The starting design is a nanobody of 119 residues, modelled against the large ribosomal subunit protein eL30 from a Hadesarchaea archaeon.

Target sequence: MDMEKELARAMQTGKVVLGTDRSLKAVKRGEAKLVILASNCPEDVADDFKHYSKISELKVIHLDKNSRELGIICGVPFTVNVLAVIDPGDSAILSAVGSG

Starting design: QVQLQESGGGLVQAGGSLRLSCAASGSTSSISIIGWYRQAPGKLRELVAAIDTGGNTKYADSVKGRFTISRDNAKNTVYLQMNSLKAEDTAVYYCNAYVLYRDGYDNYWGQGTQVTVSS

Predicted complex (target, then binder):
């Protein structure tokens, strides 16, 4: 299972928002199907998203990759603490993380 | 609003060199990061190199030591010097600029320039 390749595909063919504020907005609007947190995501930020996963069907994955590595996986030249997948596009990202 | 224009692509033999240029125009003072992506047929687009306003650079592992990104702020132009080219470097190369905000970003792309490395 190559979650990193599927996330890159979702970035290019689907709709993925990067950043804490945009991701939280997507979650609050019920648009997000998956949230991915970097390993060094601040605990208070991570707890907010984990709260939403407890009160909704939102899946939240906490990677063992830090925010610089997550930026690389997303194919952007900046750090990414949090992202939300709204539309997986042609990717299998929702299936790739669904067994966890 | 930012416009990007690439130049410098072409056909080159393996082991050769090529320099790509990306001229930026419009609201160029707002650009936070500018760089190069490439996409080979049937593959996902990948980040090749980027440079921020402070001159900090990032490179894909596959090009480290062979490619150098640089910037001429007076001309609003970014260069990618590509040395020791390999067949695997064959791709369309796109210039890309990010304008980063507190709550997001804008992203601007050039039209792309083909680089073909023959063996």
């Amino acid at each position: 299972m190559d979650m990193e390749k599927e996330l890159a595909r979702a970035m290019q063919t689907g709709k993925v928002v990067l950043g804490t504020d945009r991701s939280l907005k997507a979650v609050k609007r019920g648009e997000a199907k998956l949230v991915i947190l970097a390993s060094n995501c601040p605990e208070d930020v991570a707890d907010d998203f984990k709260h939403y996963s407890k009160i909704s069907e939102l899946k939240v994955i906490h990677l063992d990759k830090n925010s610089r590595e997550l930026g690389i996986i997303c194919g952007v030249p900046f750090t990414v603490n949090v992202l939300a997948v709204i539309d997986p596009g042609d990717s299998a990202i929702l299936s790739a993380v669904g067994s966890g | 609003q930012v416009q990007l224009q690439e130049s410098g692509g072409g056909l080159v033999q393996a082991g050769g060199s090529l320099r790509l240029s990306c001229a930026a125009s419009g609201s160029t003072s707002s650009i936070s990061i500018i760089g190069w992506y490439r996409q080979a047929p049937g593959k996902l687009r990948e980040l090749v190199a980027a440079i921020d306003t402070g001159g900090n650079t990032k490179y894909a592992d596959s090009v480290k030591g062979r490619f150098t990104i640089s910037r001429d702020n007076a001309k609003n132009t970014v260069y990618l010097q590509m040395n020791s080219l390999k067949a695997e470097d064959t791709a369309v190369y796109y210039c890309n600029a990010y304008v980063l905000y507190r709550d997001g970003y804008d992203n601007y792309w050039g039209q792309g320039t083909q680089v073909t490395v023959s063996s």

Every structure here, and every effect on binding, comes from computer prediction and has not been measured. Numbering runs sequentially along each chain and follows no antibody scheme.

The binder gathers around a target loop running from G75 to F78. Binder residues I33 (CDR1) and Y98 (CDR3) lie against the target's P77 and F78, while L47 (framework), A50 and K58 (CDR2) also meet that proline. From CDR3, L100 touches target F78, Y105 touches target L18 and F78, and D103 reaches target D21 and R22. In the framework, Y37 hydrogen-bonds to the backbone of target G75, L44 rests on the target's helical A8, R9 and Q12, and the backbone of R45 bonds to that glutamine.

Each variant is made from the working design, the best so far, and compared with it. Substitutions are always in the binder.

Problem. Y98 in CDR3 lies against the target's P77 and F78. Is the Y98E variant predicted to be the better binder?

Solution. No, it is predicted to be far worse, and Y98 stays. No reliable binding pose emerges. Glutamate probably fails because it replaces a broad ring with a charge that is costly to bury against nonpolar side chains.

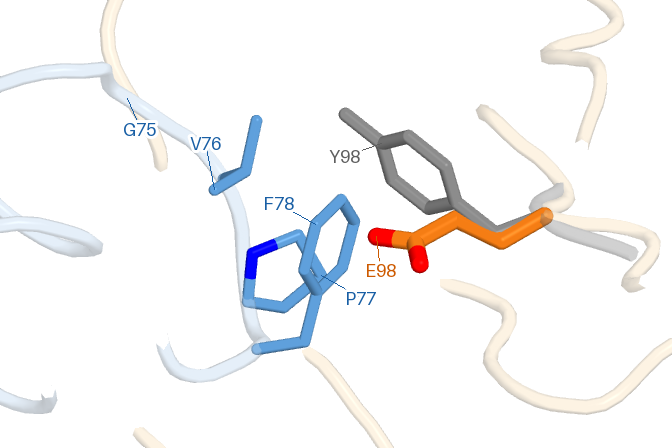
Y98E laid onto the earlier pose by target G75 to F78, with the old side chain gray, the new one orange and target residues blue. In every panel, a dashed line is a polar contact in that particular model; some don't hold up in repeat predictions, and the text doesn't count them.

Problem. Y98W gives the same position, over target P77 and F78, a larger ring system. Is the binder expected to attach better than before?

Solution. Yes, it is expected to attach better, and W98 enters the working design. Tryptophan keeps the tyrosine's partners and also reaches target V76. Covering more of this nonpolar loop is the likely benefit.

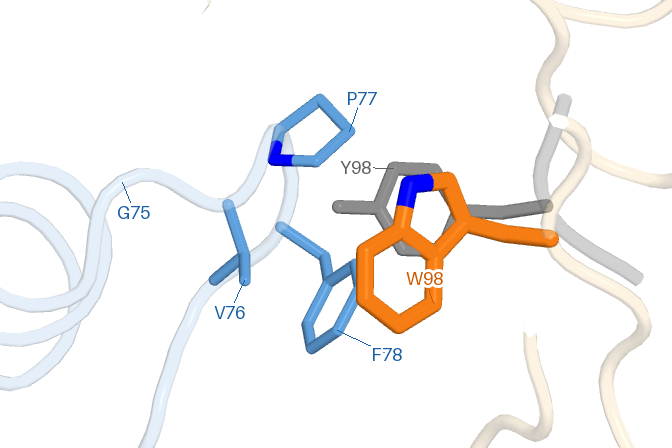
Y98W beside target G75, V76, P77 and F78.

Problem. Y105 in CDR3 now touches target F78 and makes a backbone hydrogen bond to target R22. What happens to predicted binding when the binder carries Y105P?

Solution. Predicted binding improves, so P105 is kept. Proline preserves those contacts and adds target L18, and the backbone of binder G104 now bonds to R22 too. The binder gives up K58's hydrogen bond to the target P77 backbone and D103's salt bridge to target K25. Proline restricts the backbone and may hold CDR3 in a shape that suits R22.

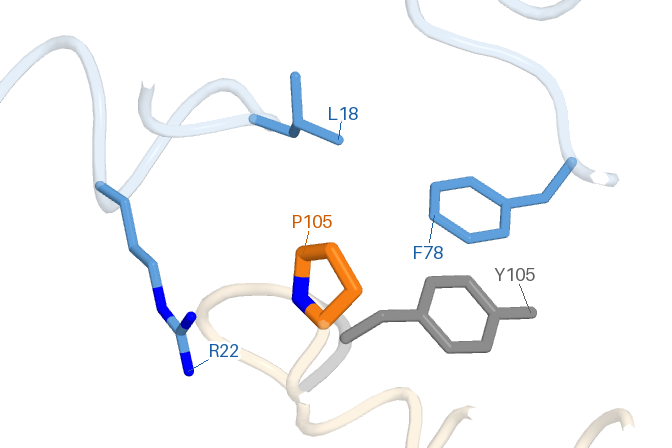
Y105P with target L18, R22 and F78.

Problem. P105 sits against target L18 and F78, with its backbone bonded to target R22. Is the P105M variant predicted to be the better binder?

Solution. No, it is predicted to be far worse, and proline remains. Methionine touches only L18, and binder D103 and D106 lose their salt bridges to R22. A nonpolar side chain alone seems insufficient, which fits the idea that proline organizes its neighbours.

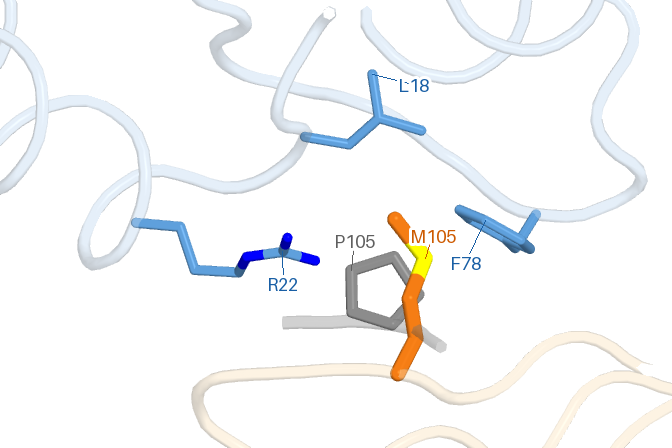
P105M with target L18, R22 and F78.

Problem. G104 in CDR3 hydrogen-bonds to target R22 through its backbone. After G104F, is the binder expected to attach better?

Solution. No, it is expected to attach much less well, so G104 stays. Phenylalanine leans on R22, but the backbone bond disappears, as does binder D103's salt bridge to that arginine. The loop may need glycine's small size or its freedom to bend.

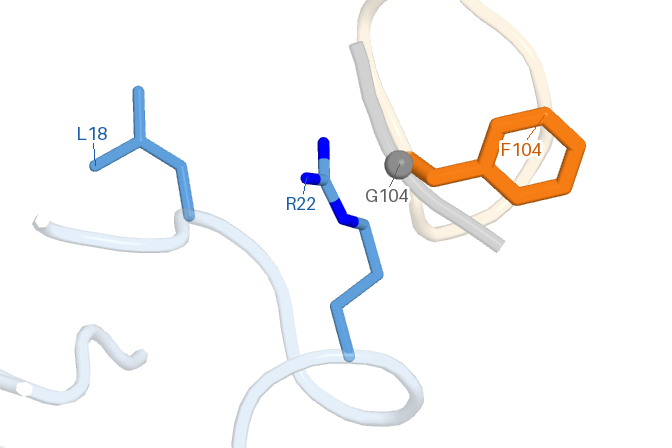
G104F near target L18 and R22.

Problem. L100 in CDR3 rests against target F78. What happens to predicted binding with L100K?

Solution. Predicted binding deteriorates sharply, and leucine is retained. Lysine finds no lasting partner, and binder D103 and G104 lose their bonds to target R22. The return of binder K58's bond to target P77 and of D103's bridge to target K25 does not compensate. A charged tip is probably a poor match for the F78 ring.

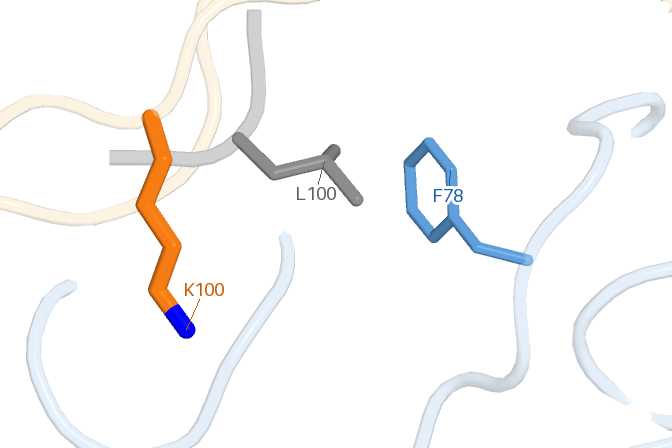
L100K beside target F78.

Problem. N56 in CDR2 and N107 in CDR3 have no persistent target contact, while Y101 in CDR3 only grazes target R22. Is the variant combining N56G, Y101Q and N107E predicted to be the better binder?

Solution. Yes, it is predicted to be better, and all three are carried forward. G56 and E107 still have no lasting partner, and Q101 still just brushes R22. Binder K58 regains its hydrogen bond to the target P77 backbone. The contacts do little to explain the gain, and no single substitution can be credited.

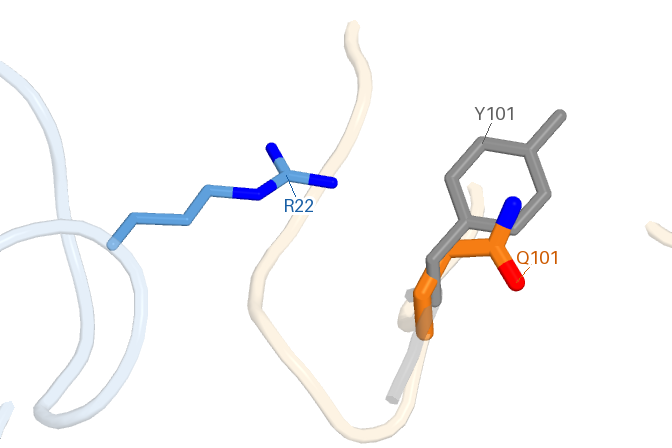
Y101Q, one of the three substitutions, near target R22.

Problem. In CDR3, L100 touches target F78, the G104 backbone bonds to target R22, and D106 forms a salt bridge with R22. After L100R, G104D and D106G together, is the binder expected to attach better?

Solution. No, it is expected to attach far less well, and none is adopted. The model cannot place the binder with confidence. A charge beside F78, the lost glycine and the missing carboxylate could each contribute, but their effects cannot be separated.

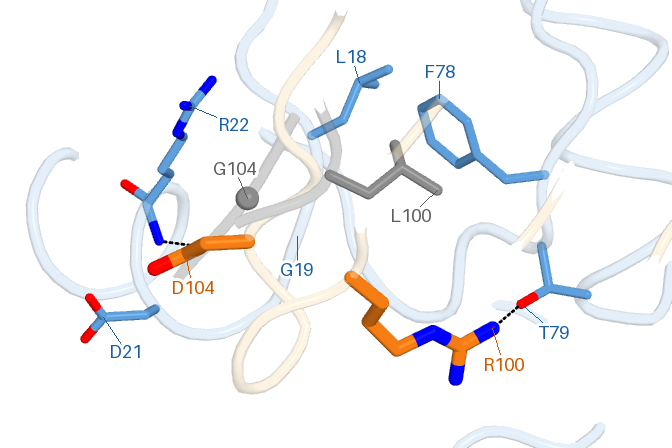
G104D and L100R with target L18, G19, D21, R22, F78 and T79.

Problem. L100V shortens the side chain that meets target F78 while keeping it nonpolar. What happens to predicted binding?

Solution. Predicted binding falls steeply, so L100 remains. Valine makes no consistent contact with the target and is probably too short to reach the ring.

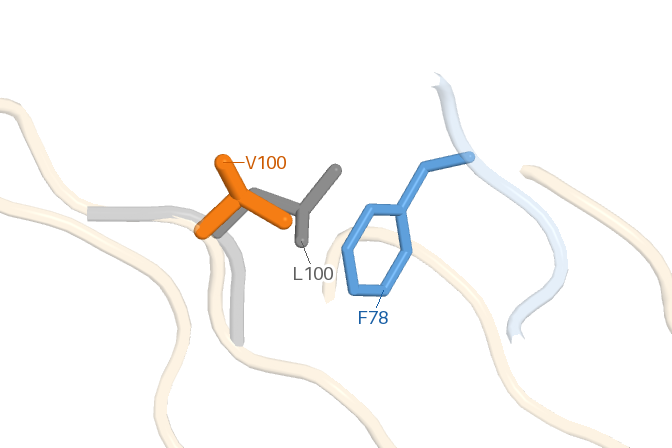
L100V beside target F78.

Problem. I33 in CDR1 lies against target P77 and F78. Is the I33K variant predicted to be the better binder?

Solution. No, it is predicted to be far worse, and I33 stays. The complex has no dependable pose. As at position 98, the likely trouble is a charge pressed against the nonpolar loop.

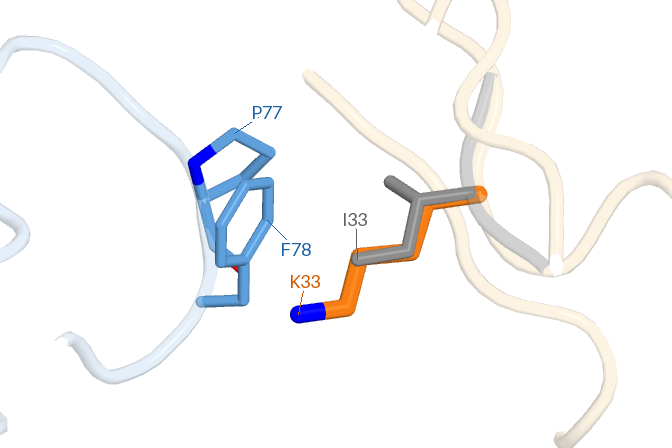
I33K laid onto the earlier pose, with target P77 and F78.

Problem. D103 in CDR3 engages target R22 through a backbone hydrogen bond and a salt bridge. After D103G, is the binder expected to attach better?

Solution. No, it is expected to attach much less well, and aspartate is kept. No convincing pose is found. Glycine removes the negative charge that complements R22 and may also loosen the loop.

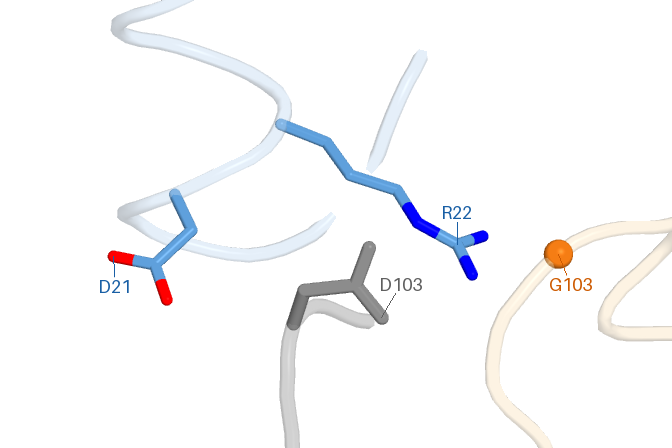
D103G laid onto the earlier pose, with target D21 and R22.

Problem. Binder I33 touches target P77 and F78, A50 in CDR2 touches P77, and L100 touches F78. What happens to predicted binding with I33T, A50Q and L100V together?

Solution. Predicted binding deteriorates greatly, and the working design is unchanged. The binder's placement becomes uncertain. L100V was already very damaging alone, so this says little about the other two substitutions.

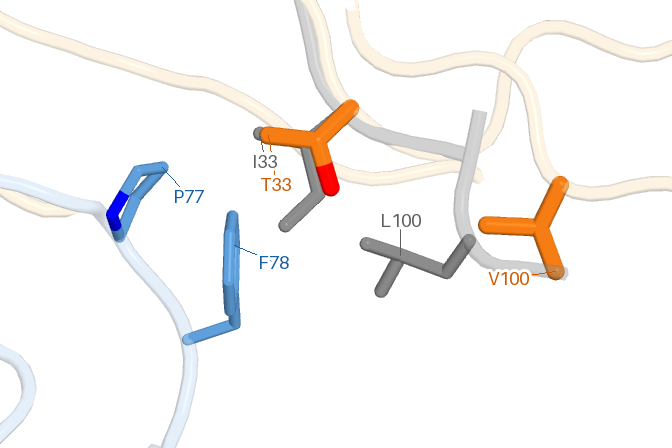
I33T and L100V laid onto the earlier pose, with target P77 and F78.

Problem. L100F puts an aromatic ring where leucine meets target F78. Is this variant predicted to be the better binder?

Solution. Yes, it is predicted to be better, and F100 joins the working design. It keeps the F78 contact, while binder D103 recovers its salt bridge to target K25 and binder K58 loses its hydrogen bond to target P77. Ring against ring plausibly gives a broader fit than leucine does.

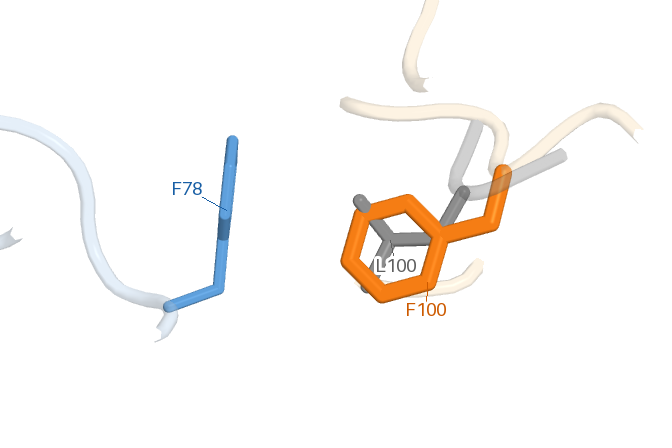
L100F beside target F78.

Problem. I33 still spans target P77 and F78. After I33T alone, is the binder expected to attach better?

Solution. No, it is expected to attach less well, so isoleucine stays. Threonine keeps P77 but loses F78. It branches like isoleucine but is shorter and more polar, which probably leaves the loop less well covered.

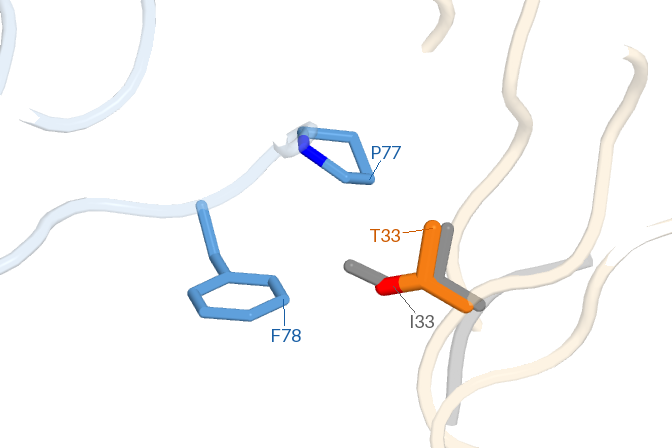
I33T with target P77 and F78.

Problem. F100 lies against target F78. What happens to predicted binding when the binder carries F100I?

Solution. Predicted binding deteriorates, and F100 is retained. Isoleucine still touches F78, so contact alone does not explain the difference. The flat aromatic face probably fits better than a branched chain.

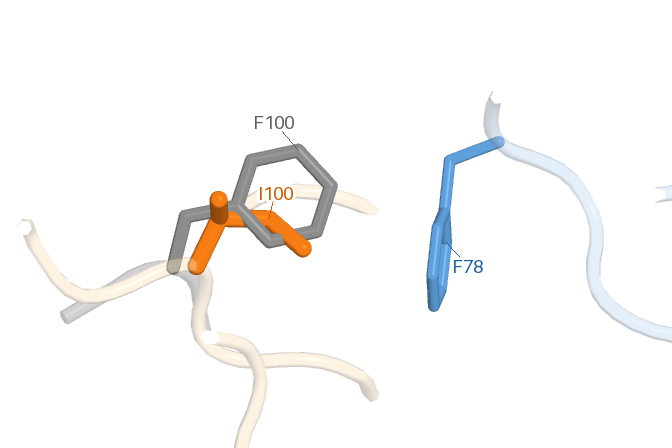
F100I beside target F78.

Problem. Binder A50 touches target P77, F100 touches target F78, and D103 lies against target R22, forming salt bridges to it and to target K25. Is the variant with A50M, F100I and D103S predicted to be the better binder?

Solution. No, it is predicted to be far worse, and all three are dropped. No trustworthy pose results. F100I alone cost less, so crowding at position 50, the lost charge at 103, or both may add to the damage.

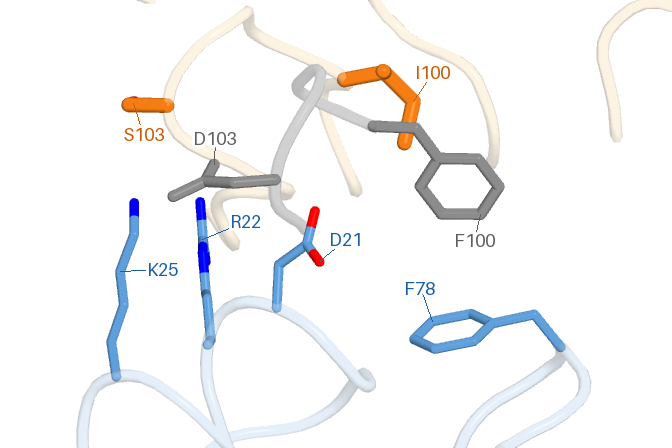
D103S and F100I laid onto the earlier pose, with target D21, R22, K25 and F78.

Problem. D103 pairs with the target's positively charged R22 and K25. After D103S alone, is the binder expected to attach better?

Solution. No, it is expected to attach less well, and D103 stays. Serine hydrogen-bonds to R22 but cannot form salt bridges. That remaining bond may be why the loss is milder than with glycine, although the working design has changed in between.

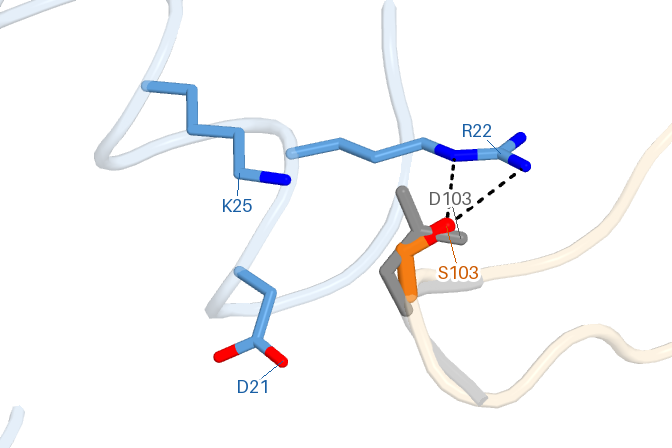
D103S with target D21, R22 and K25.

The best design overall carries N56G, Y98W, L100F, Y101Q, Y105P and N107E. It is predicted to bind far better than the start, and its interface is modelled with confidence.

Final design: QVQLQESGGGLVQAGGSLRLSCAASGSTSSISIIGWYRQAPGKLRELVAAIDTGGGTKYADSVKGRFTISRDNAKNTVYLQMNSLKAEDTAVYYCNAWVFQRDGPDEYWGQGTQVTVSS

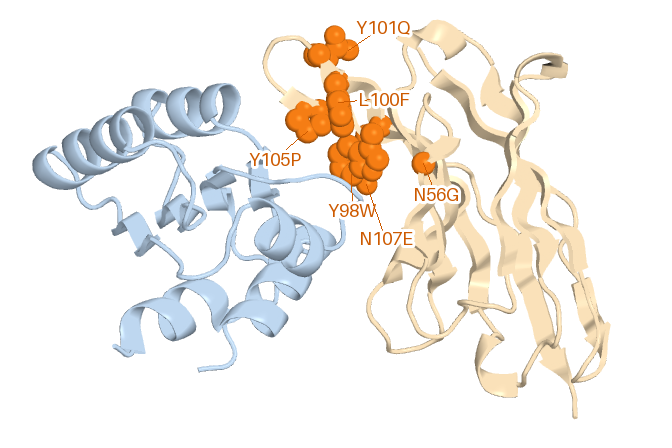
The whole final complex, with the target pale blue, the binder pale orange and the side chains that differ from the start as orange spheres.

The predictions favor broad nonpolar cover for the target's V76, P77 and F78: tryptophan at binder position 98, phenylalanine at 100 and isoleucine at 33. They disfavor charges at those positions, and smaller side chains at 33 and 100. Binder L47, A50 and K58 complete the surroundings of P77, and the framework's Y37, L44 and R45 keep contact with target G75 and the helix bearing Q12, though none of these binder residues was varied alone.

At the target's R22 and K25, the predictions favor negative charge and a well-shaped CDR3. Binder D103 bridges to both, D106 bridges to R22, and G104 and P105 offer that arginine backbone hydrogen bonds, with the proline also covering target L18 and F78. The changes they argue against here are removing the charge at 103, adding bulk at 104 and trading the proline at 105 for a flexible chain.